A lone tryptophan stands near the end of the last helix of the target, a DUF305 domain-containing protein from Pseudomonadota. Around it, the helix mixes small alanines with charged side chains, and a 116-residue nanobody is modelled against this surface.

Target sequence: MAAPNPTDPPATQGYKKSMNDMMANMPTFTGEADADFMRQMKGHHQAAIAMAETELRYGEDPQARALAAKIIRDQRAEIAEIDTWLAAKK

Starting nanobody: QVQLQESGGGLVQAGGSLRLSCAASGNTSDIVGMGWYRQAPGKEREFVAGIVRSFTANADSVKGRFTISRDNAKNTVYLQMNSLKPEDTAVYYCAAEDIFSDDDYWGQGTQVTVSS

A model of the two together, with the target as the first chain:
């Protein structure tokens, strides 16, 4: 549960938004295991990237920022793989 | 920016083969994937094959006949097209995806014509 709070610091607002957006944009399920995995995992990756972007905007710790940057690069590449798989199934 | 140049298209008889090439130039260090699309007259552009890192996929309509490959040293992807059919006639476009951009890069296309 990521209920918004007007007094949240900007980073907390960003993290909550990422989670809420993921839930609001959840893909419909098809009943096919591989397609459902790929579509749902893309949504999770998009949320993780948004959280990592919030960390890079507001975070100060070098190790946390380095992990955020790595997450963005790796998960954008995985989204590209997912999209290629989905394109092949149409 | 990134520029894509396709080559290798042409006229070929049914059952024949062609090899398309797509060379990427410019700032290519952030290209994560490349692929081929095609568009026949009066039809929508459709996915043919893609390669992202080591992951590859082909559209069902070309599976077993077309093979995508990449030469990282030359920033070039290839589409080996075997057992060509008249229905493969189309303009073939190379596309590339930048890891940091939502927009794809596109080549100008190369015509493939398969005669019966």
């Amino acid at each position: 549960m990521a209920a918004p709070n007007p007094t949240d610091p900007p980073a907390t607002q960003g993290y909550k938004k990422s989670m809420n957006d993921m839930m609001a944009n959840m893909p419909t399920f098809t009943g096919e295991a591989d397609a459902d995995f790929m579509r749902q995992m893309k949504g999770h990756h998009q949320a993780a990237i948004a959280m990592a972007e919030t960390e890079l905007r507001y975070g100060e710790d070098p190790q946390a920022r380095a992990l955020a940057a790595k997450i963005i690069r790796d998960q954008r590449a995985e989204i590209a793989e997912i999209d290629t798989w989905l394109a092949a199934k149409k | 920016q990134v520029q894509l140049q396709e080559s290798g298209g042409g006229l070929v008889q049914a059952g024949g083969s062609l090899r398309l090439s797509c060379a990427a130039s410019g700032n290519t260090s952030d290209i994560v994937g490349m692929g081929w699309y095609r568009q026949a007259p009066g039809k929508e552009r459709e996915f043919v094959a893609g390669i992202v890192r080591s992951f590859t996929a082909n559209a069902d309509s070309v599976k077993g006949r077309f093979t995508i490959s990449r030469d990282n040293a030359k920033n070039t992807v290839y589409l080996q097209m075997n057992s060509l059919k008249p229905e493969d006639t189309a303009v073939y476009y190379c596309a590339a995806e930048d890891i940091f951009s939502d927009d794809d890069y596109w080549g100008q296309g190369t015509q493939v014509t398969v005669s019966s």

All structures and all effects of substitutions described here are computed predictions, not measurements. Residues are numbered sequentially along each chain, without an antibody numbering scheme.

At the start, the binder's CDR2 covers the middle of the site: V52 lies against target A80 and E81, R53 touches target A77 and forms a salt bridge with E81, F55 meets target E81, T84 and W85, and A57 rests on target T84. Binder V32 and I99 contact target A77, with I99 also reaching R73 and R76, while framework F47 covers target T84, A87 and A88. Each mutant is compared with the reference, the best design so far.

## Mutant 1: E97R+F100E

With E97R+F100E, the binder is predicted to hold the target more tightly. In CDR3, E97 only grazes target A80, and F100 only grazes target R76. Their replacements each find an opposite charge: R97 forms a salt bridge with target D83, and E100 forms one with target R76. The backbone of binder I99 also gains a hydrogen bond to that arginine. Charge pairing probably explains the gain, though the two contributions cannot be separated. This mutant becomes the reference.

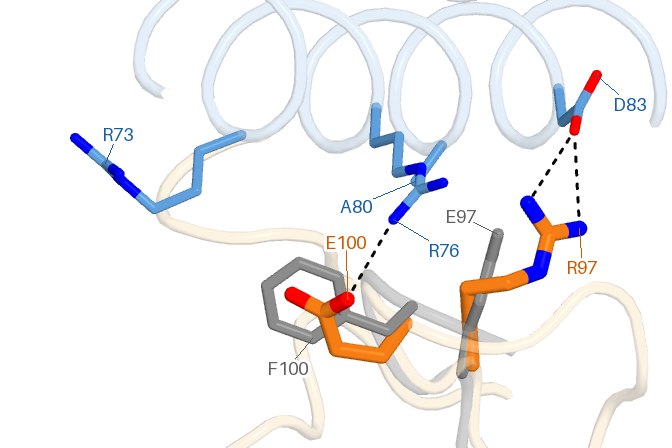
E97R+F100E near target R73, R76, A80 and D83, with old side chains in gray, new ones in orange and target residues in blue. Throughout, dashed lines are the polar contacts of just the one model drawn; a bond that most other predictions lack is treated as absent in the text.

## Mutant 2: A57Y+E100N

Once A57Y+E100N is introduced, the modelled interaction strengthens. In the reference, CDR2 residue A57 scarcely reaches target T84 and A88, whereas tyrosine lies against T84 and W85. Binder N100 exchanges the salt bridge to target R76 for a hydrogen bond. Binder V52 gains target T84, while F55 loses target W85 and I99 loses its backbone hydrogen bond. The added ring packing plausibly outweighs these losses. Both substitutions are carried forward.

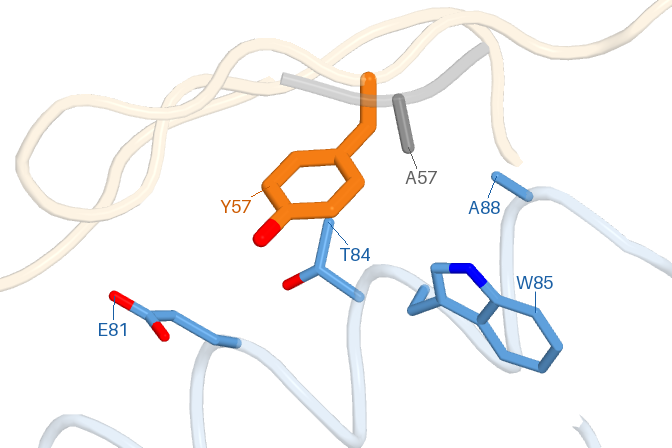
A57Y beside target E81, T84, W85 and A88.

## Mutant 3: V52W+Y57F

Set against the reference, V52W+Y57F is predicted to be far worse. Binder V52 normally nestles against target A80, E81 and T84, and Y57 against target T84 and W85. The mutant cannot be placed reliably, so its contacts are unknown. Tryptophan may be too bulky for the valine's space, but loss of the tyrosine hydroxyl could also matter.

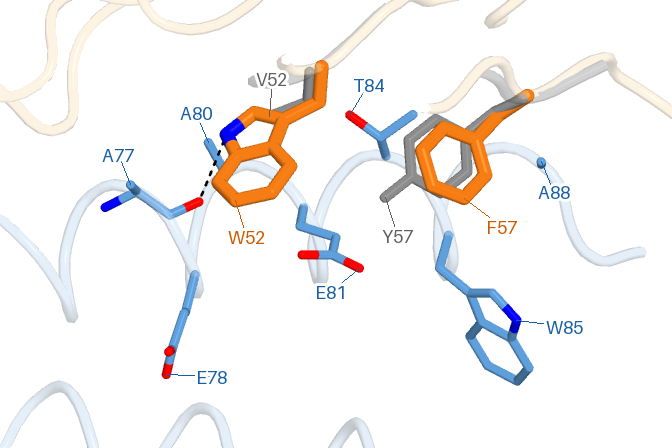
V52W+Y57F with target A80, E81, T84 and W85.

## Mutant 4: V52K+I99D

Versus the reference, V52K+I99D is expected to bind far worse. Both substitutions put charges where the binder has branched, nonpolar side chains, V52 over target A80, E81 and T84, and I99 over target R73, R76 and A77. No dependable complex emerges. Although each new charge has an opposite one nearby on the target, that apparently cannot replace close packing.

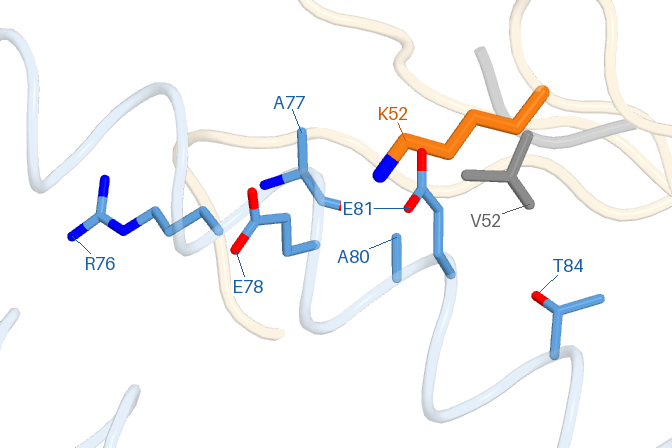
V52K, laid onto the earlier design's pose, near target A77, A80, E81 and T84.

## Mutant 5: V32L+V52Y

Checked in silico, V32L+V52Y looks like a large downgrade. Binder V32, in CDR1, rests on target A77, and V52 sits about a helical turn along, over target A80. Both side chains grow, and the binding arrangement becomes uncertain. Alanines let a partner approach a helix closely, so there may be little room for extra bulk.

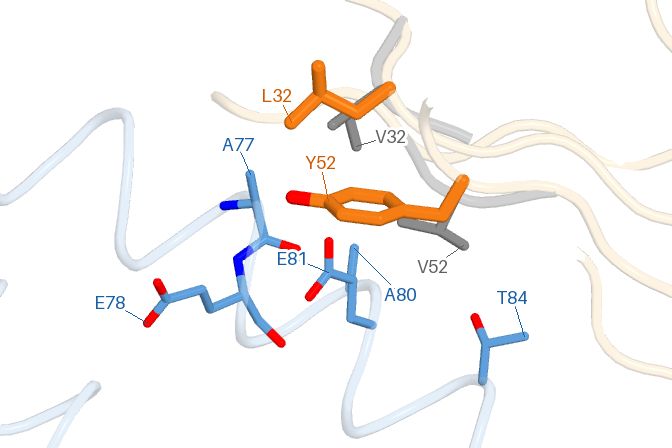
V32L+V52Y with target A77, A80, E81 and T84.

## Mutant 6: I99Q+N100Q

With I99Q+N100Q, the binder is predicted to hold the target less tightly. Binder I99 spans target R73, R76 and A77, but Q99 contacts only R73, adding a hydrogen bond to its backbone. At binder position 100, the hydrogen bond to target R76 now comes from the backbone. Binder R97 gains target A80, yet the new contacts seem not to repay the isoleucine's broader packing.

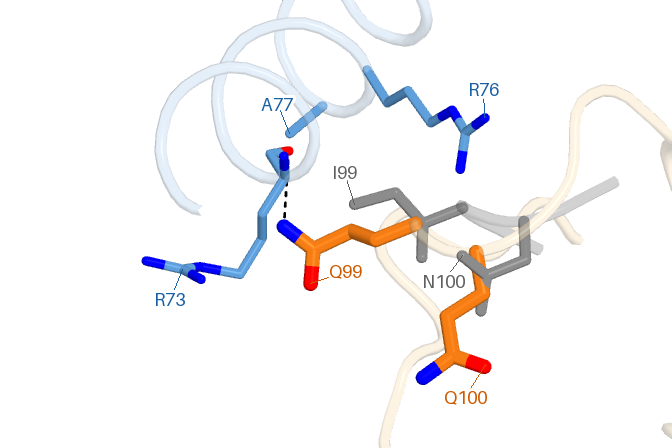
I99Q+N100Q beside target R73, R76 and A77.

## Mutant 7: Y57H+R97N

The computed comparison puts Y57H+R97N far below the reference. Histidine offers a smaller, more polar ring than the tyrosine that lies on target T84 and W85, and short, neutral asparagine cannot reproduce the arginine's salt bridge to target D83. Two anchors are probably weakened together, although there is no trustworthy structure to confirm it.

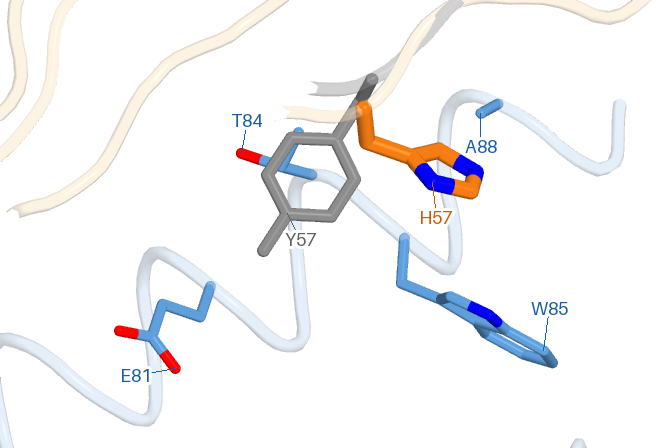
Y57H near target E81, T84, W85 and A88.

## Mutant 8: V32R+F55T

Versus the reference, V32R+F55T is predicted to bind much more weakly. A long, charged side chain replaces the valine on target A77, and a small polar one replaces the ring lying against target E81. The binder no longer settles into a credible position. Crowding at the first site or lost packing at the second could be responsible.

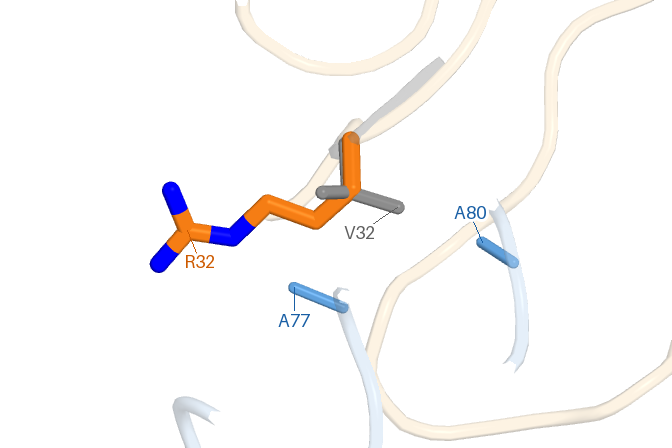
V32R beside target A77 and A80.

## Mutant 9: A59V+R97M

Assessed by computation, A59V+R97M looks like a downgrade. In CDR2, V59 makes fuller contact with target A88 than alanine does. Binder M97 lies against target A80 but gives up the salt bridge to D83. Since both new residues find nonpolar contacts and the design still falls behind, the missing charge pair is the likelier cause.

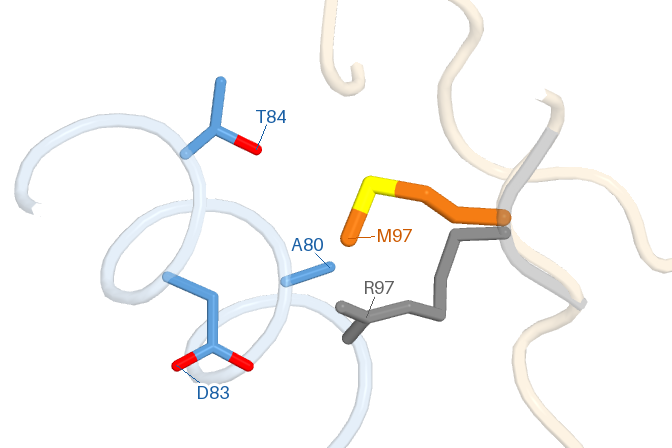
R97M with target A80, D83 and T84.

## Mutant 10: V52T+F55K

With V52T+F55K, the modelled binder holds the target far less tightly. Binder T52 keeps target E81 and T84 and hydrogen-bonds to E81, but loses A80. Binder K55 hardly reaches target E81, against which the phenylalanine lies in the reference. Binder V32 gains target A80 and Y57 gains a hydrogen bond to target E81, while R53 loses both target A77 and its salt bridge to E81. The new hydrogen bonds appear to be a poor exchange for the original packing and charge pair.

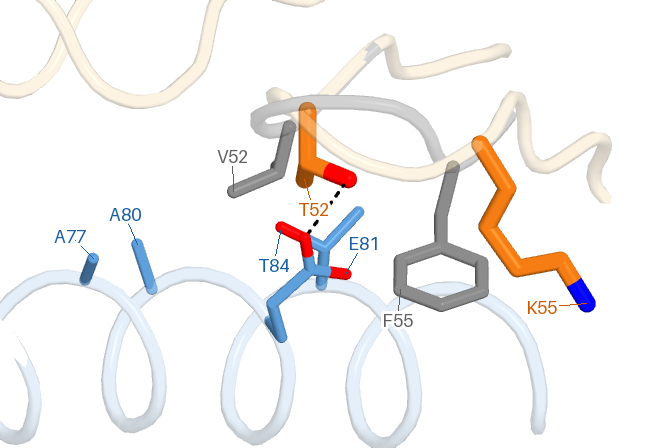
V52T+F55K near target A77, A80, E81 and T84.

## Mutant 11: Y57I+R97F

Once Y57I+R97F is introduced, the predicted interaction weakens sharply. The binder gives up the ring that meets target T84 and W85 and the charge that pairs with target D83. Its placement is too uncertain for new contacts to be read. Both replacements are hydrophobic, which suggests that hydrophobicity alone does not satisfy this pair of positions.

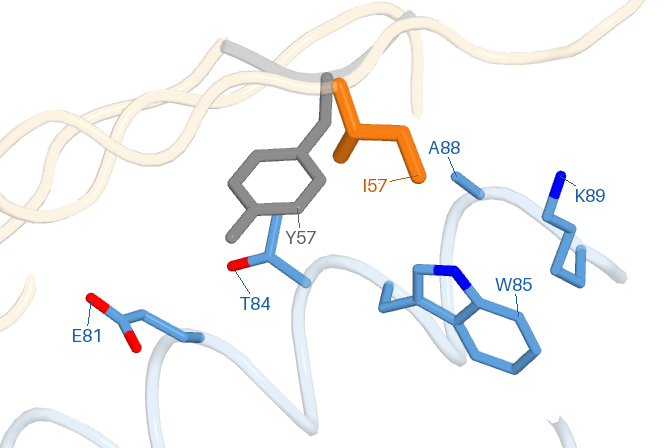
Y57I with target E81, T84, W85, A88 and K89.

## Mutant 12: A59K+D104H

Set against the reference, A59K+D104H is predicted to be better. Where A59 only brushes target A88, the longer lysine hydrogen-bonds to the backbone of K90, the target's last residue. Neighbouring binder D60 gains a salt bridge with target K89, while Y57 and R97 add packing on target E81 and A80, respectively. Binder position 104 has no lasting target contact before or after. The contacts therefore point to the lysine, although it is not tested alone. Both substitutions enter the reference.

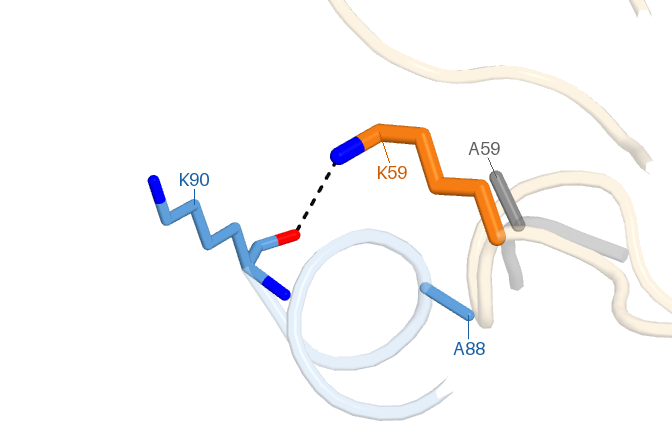
A59K beside target A88 and K90.

## Mutant 13: N58I+D102H

Versus the new reference, N58I+D102H is expected to bind about equally well. Binder position 58 merely skims target A88 with either side chain. In CDR3, D102 lies near the like charge of target D83, whereas H102 makes no consistent contact. Removing that repulsion might seem helpful, and the contacts do not explain why no gain follows. The reference is unchanged.

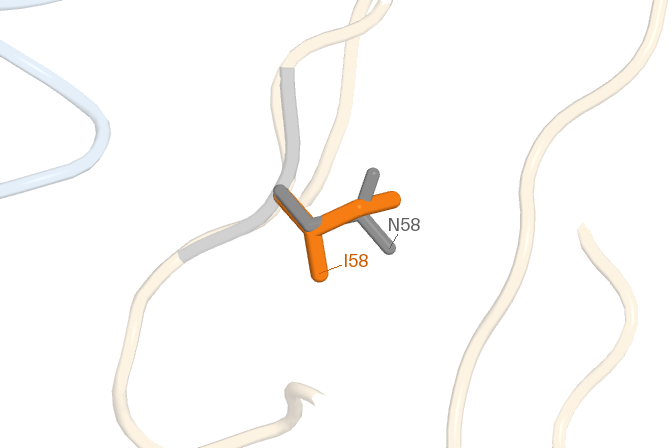
N58I, with no target residue close enough to be drawn.

## Mutant 14: R53W+Y57I

Checked in silico, R53W+Y57I looks like a step down. Binder W53 loses the arginine's contact with target A77 and its salt bridge to E81. That glutamate instead accepts hydrogen bonds from the W53 backbone and from binder S54. Binder I57 keeps target W85 and adds A88 but leaves E81 and T84, and V52 slips off target A80. The rearranged CDR2 seems to fit the middle of the site less well.

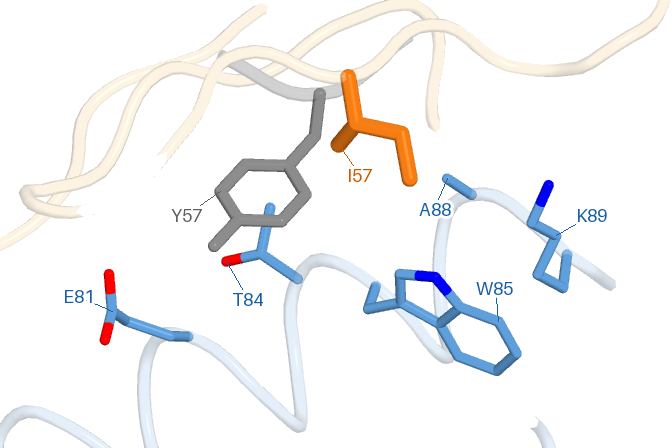
Y57I near target E81, T84, W85, A88 and K89.

## Mutant 15: Y57A+R97E

With Y57A+R97E, the binder is predicted to hold the target much less tightly. Both positions revert to their starting residues. Of the tyrosine's three target partners, A57 retains only T84, and E97 just grazes target A80, with no bridge to D83. Binder V52 also loses target T84. Binder F55 regains target W85 and D30 pairs with target R73, but these contacts evidently do not compensate.

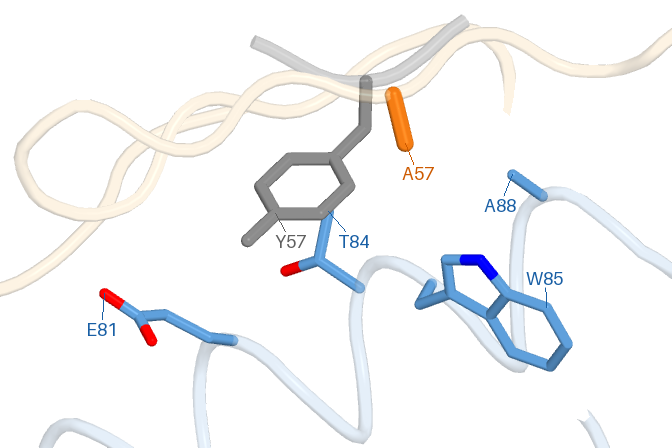
Y57A beside target E81, T84, W85 and A88.

## Mutant 16: Y57S+N100Y

Once Y57S+N100Y is introduced, the computed interaction weakens. Serine, like alanine, reaches only target T84, and binder F55 again takes up target W85. Binder Y100 hydrogen-bonds to target R73 instead of R76. Meanwhile, binder V52 and R97 lose packing on target T84 and D83, respectively. Both small residues at position 57 coincide with fewer V52 contacts, hinting that the tyrosine helps to seat the loop.

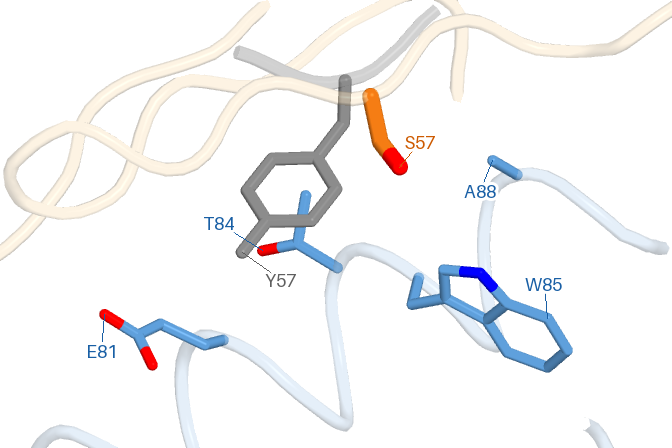
Y57S with target E81, T84, W85 and A88.

## Mutant 17: R53G+I99H

The prediction places R53G+I99H far below the reference. Glycine has no side chain to touch target A77 or pair with E81. Binder H99 trades the isoleucine's packing on target R76 and A77 for R73, and the backbones of binder residues 99 and 100 hydrogen-bond to target R76. Further along, binder F55 and Y57 lose target E81, and D60 loses its bridge to target K89, suggesting a disturbance across the interface.

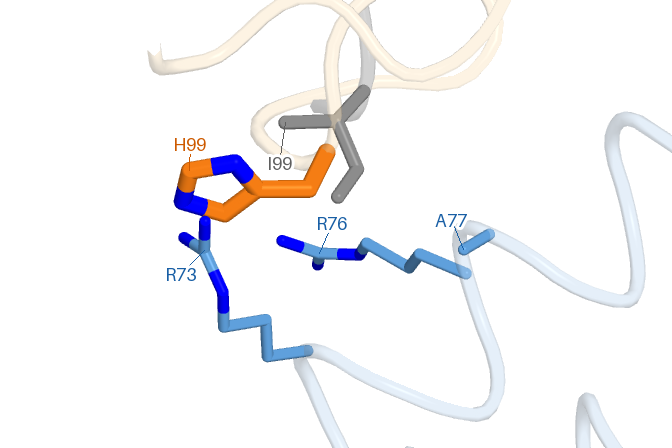
I99H near target R73, R76 and A77.

## The resulting design

The best design is mutant 12, which is predicted to bind far better than the starting nanobody and differs from it by A57Y+A59K+E97R+F100N+D104H. Confidence in its modelled interface is moderate.

Final sequence: QVQLQESGGGLVQAGGSLRLSCAASGNTSDIVGMGWYRQAPGKEREFVAGIVRSFTYNKDSVKGRFTISRDNAKNTVYLQMNSLKPEDTAVYYCAARDINSDDHYWGQGTQVTVSS

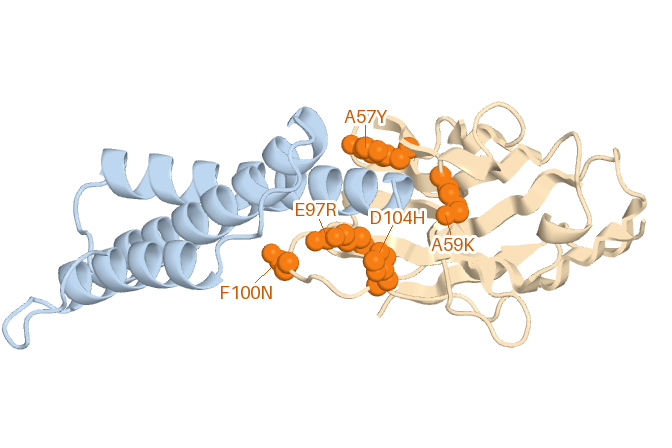
The whole final complex, with the target in pale blue, the binder in pale orange and the side chains that differ from the start as orange spheres.

Against this target, the predictions favor close packing along the helix, flanked by complementary charges. In the binder, that means compact valines at 32 and 52 over target A77 and A80, isoleucine at 99 against target R76 and A77, phenylalanine at 55 on target E81, and tyrosine at 57 across target E81, T84 and W85. Framework F47, which is never varied, covers target T84, A87 and A88.

Around this core, the predictions favor arginines at 53 and 97 to pair with target E81 and D83, and a polar residue such as asparagine at 100 for target R76. Lysine at 59 reaches the target's end, with binder D60 beside target K89.

The changes to avoid are added bulk or charge at 32 and 52, polar replacements at 55 and 99, smaller residues at 57, and loss of either arginine. In these models, extra hydrogen bonds often fail to make up for lost packing or salt bridges. Because every mutant carries two substitutions, each single-position preference remains an inference, best supported at 52, 57 and 97, where several different pairings agree.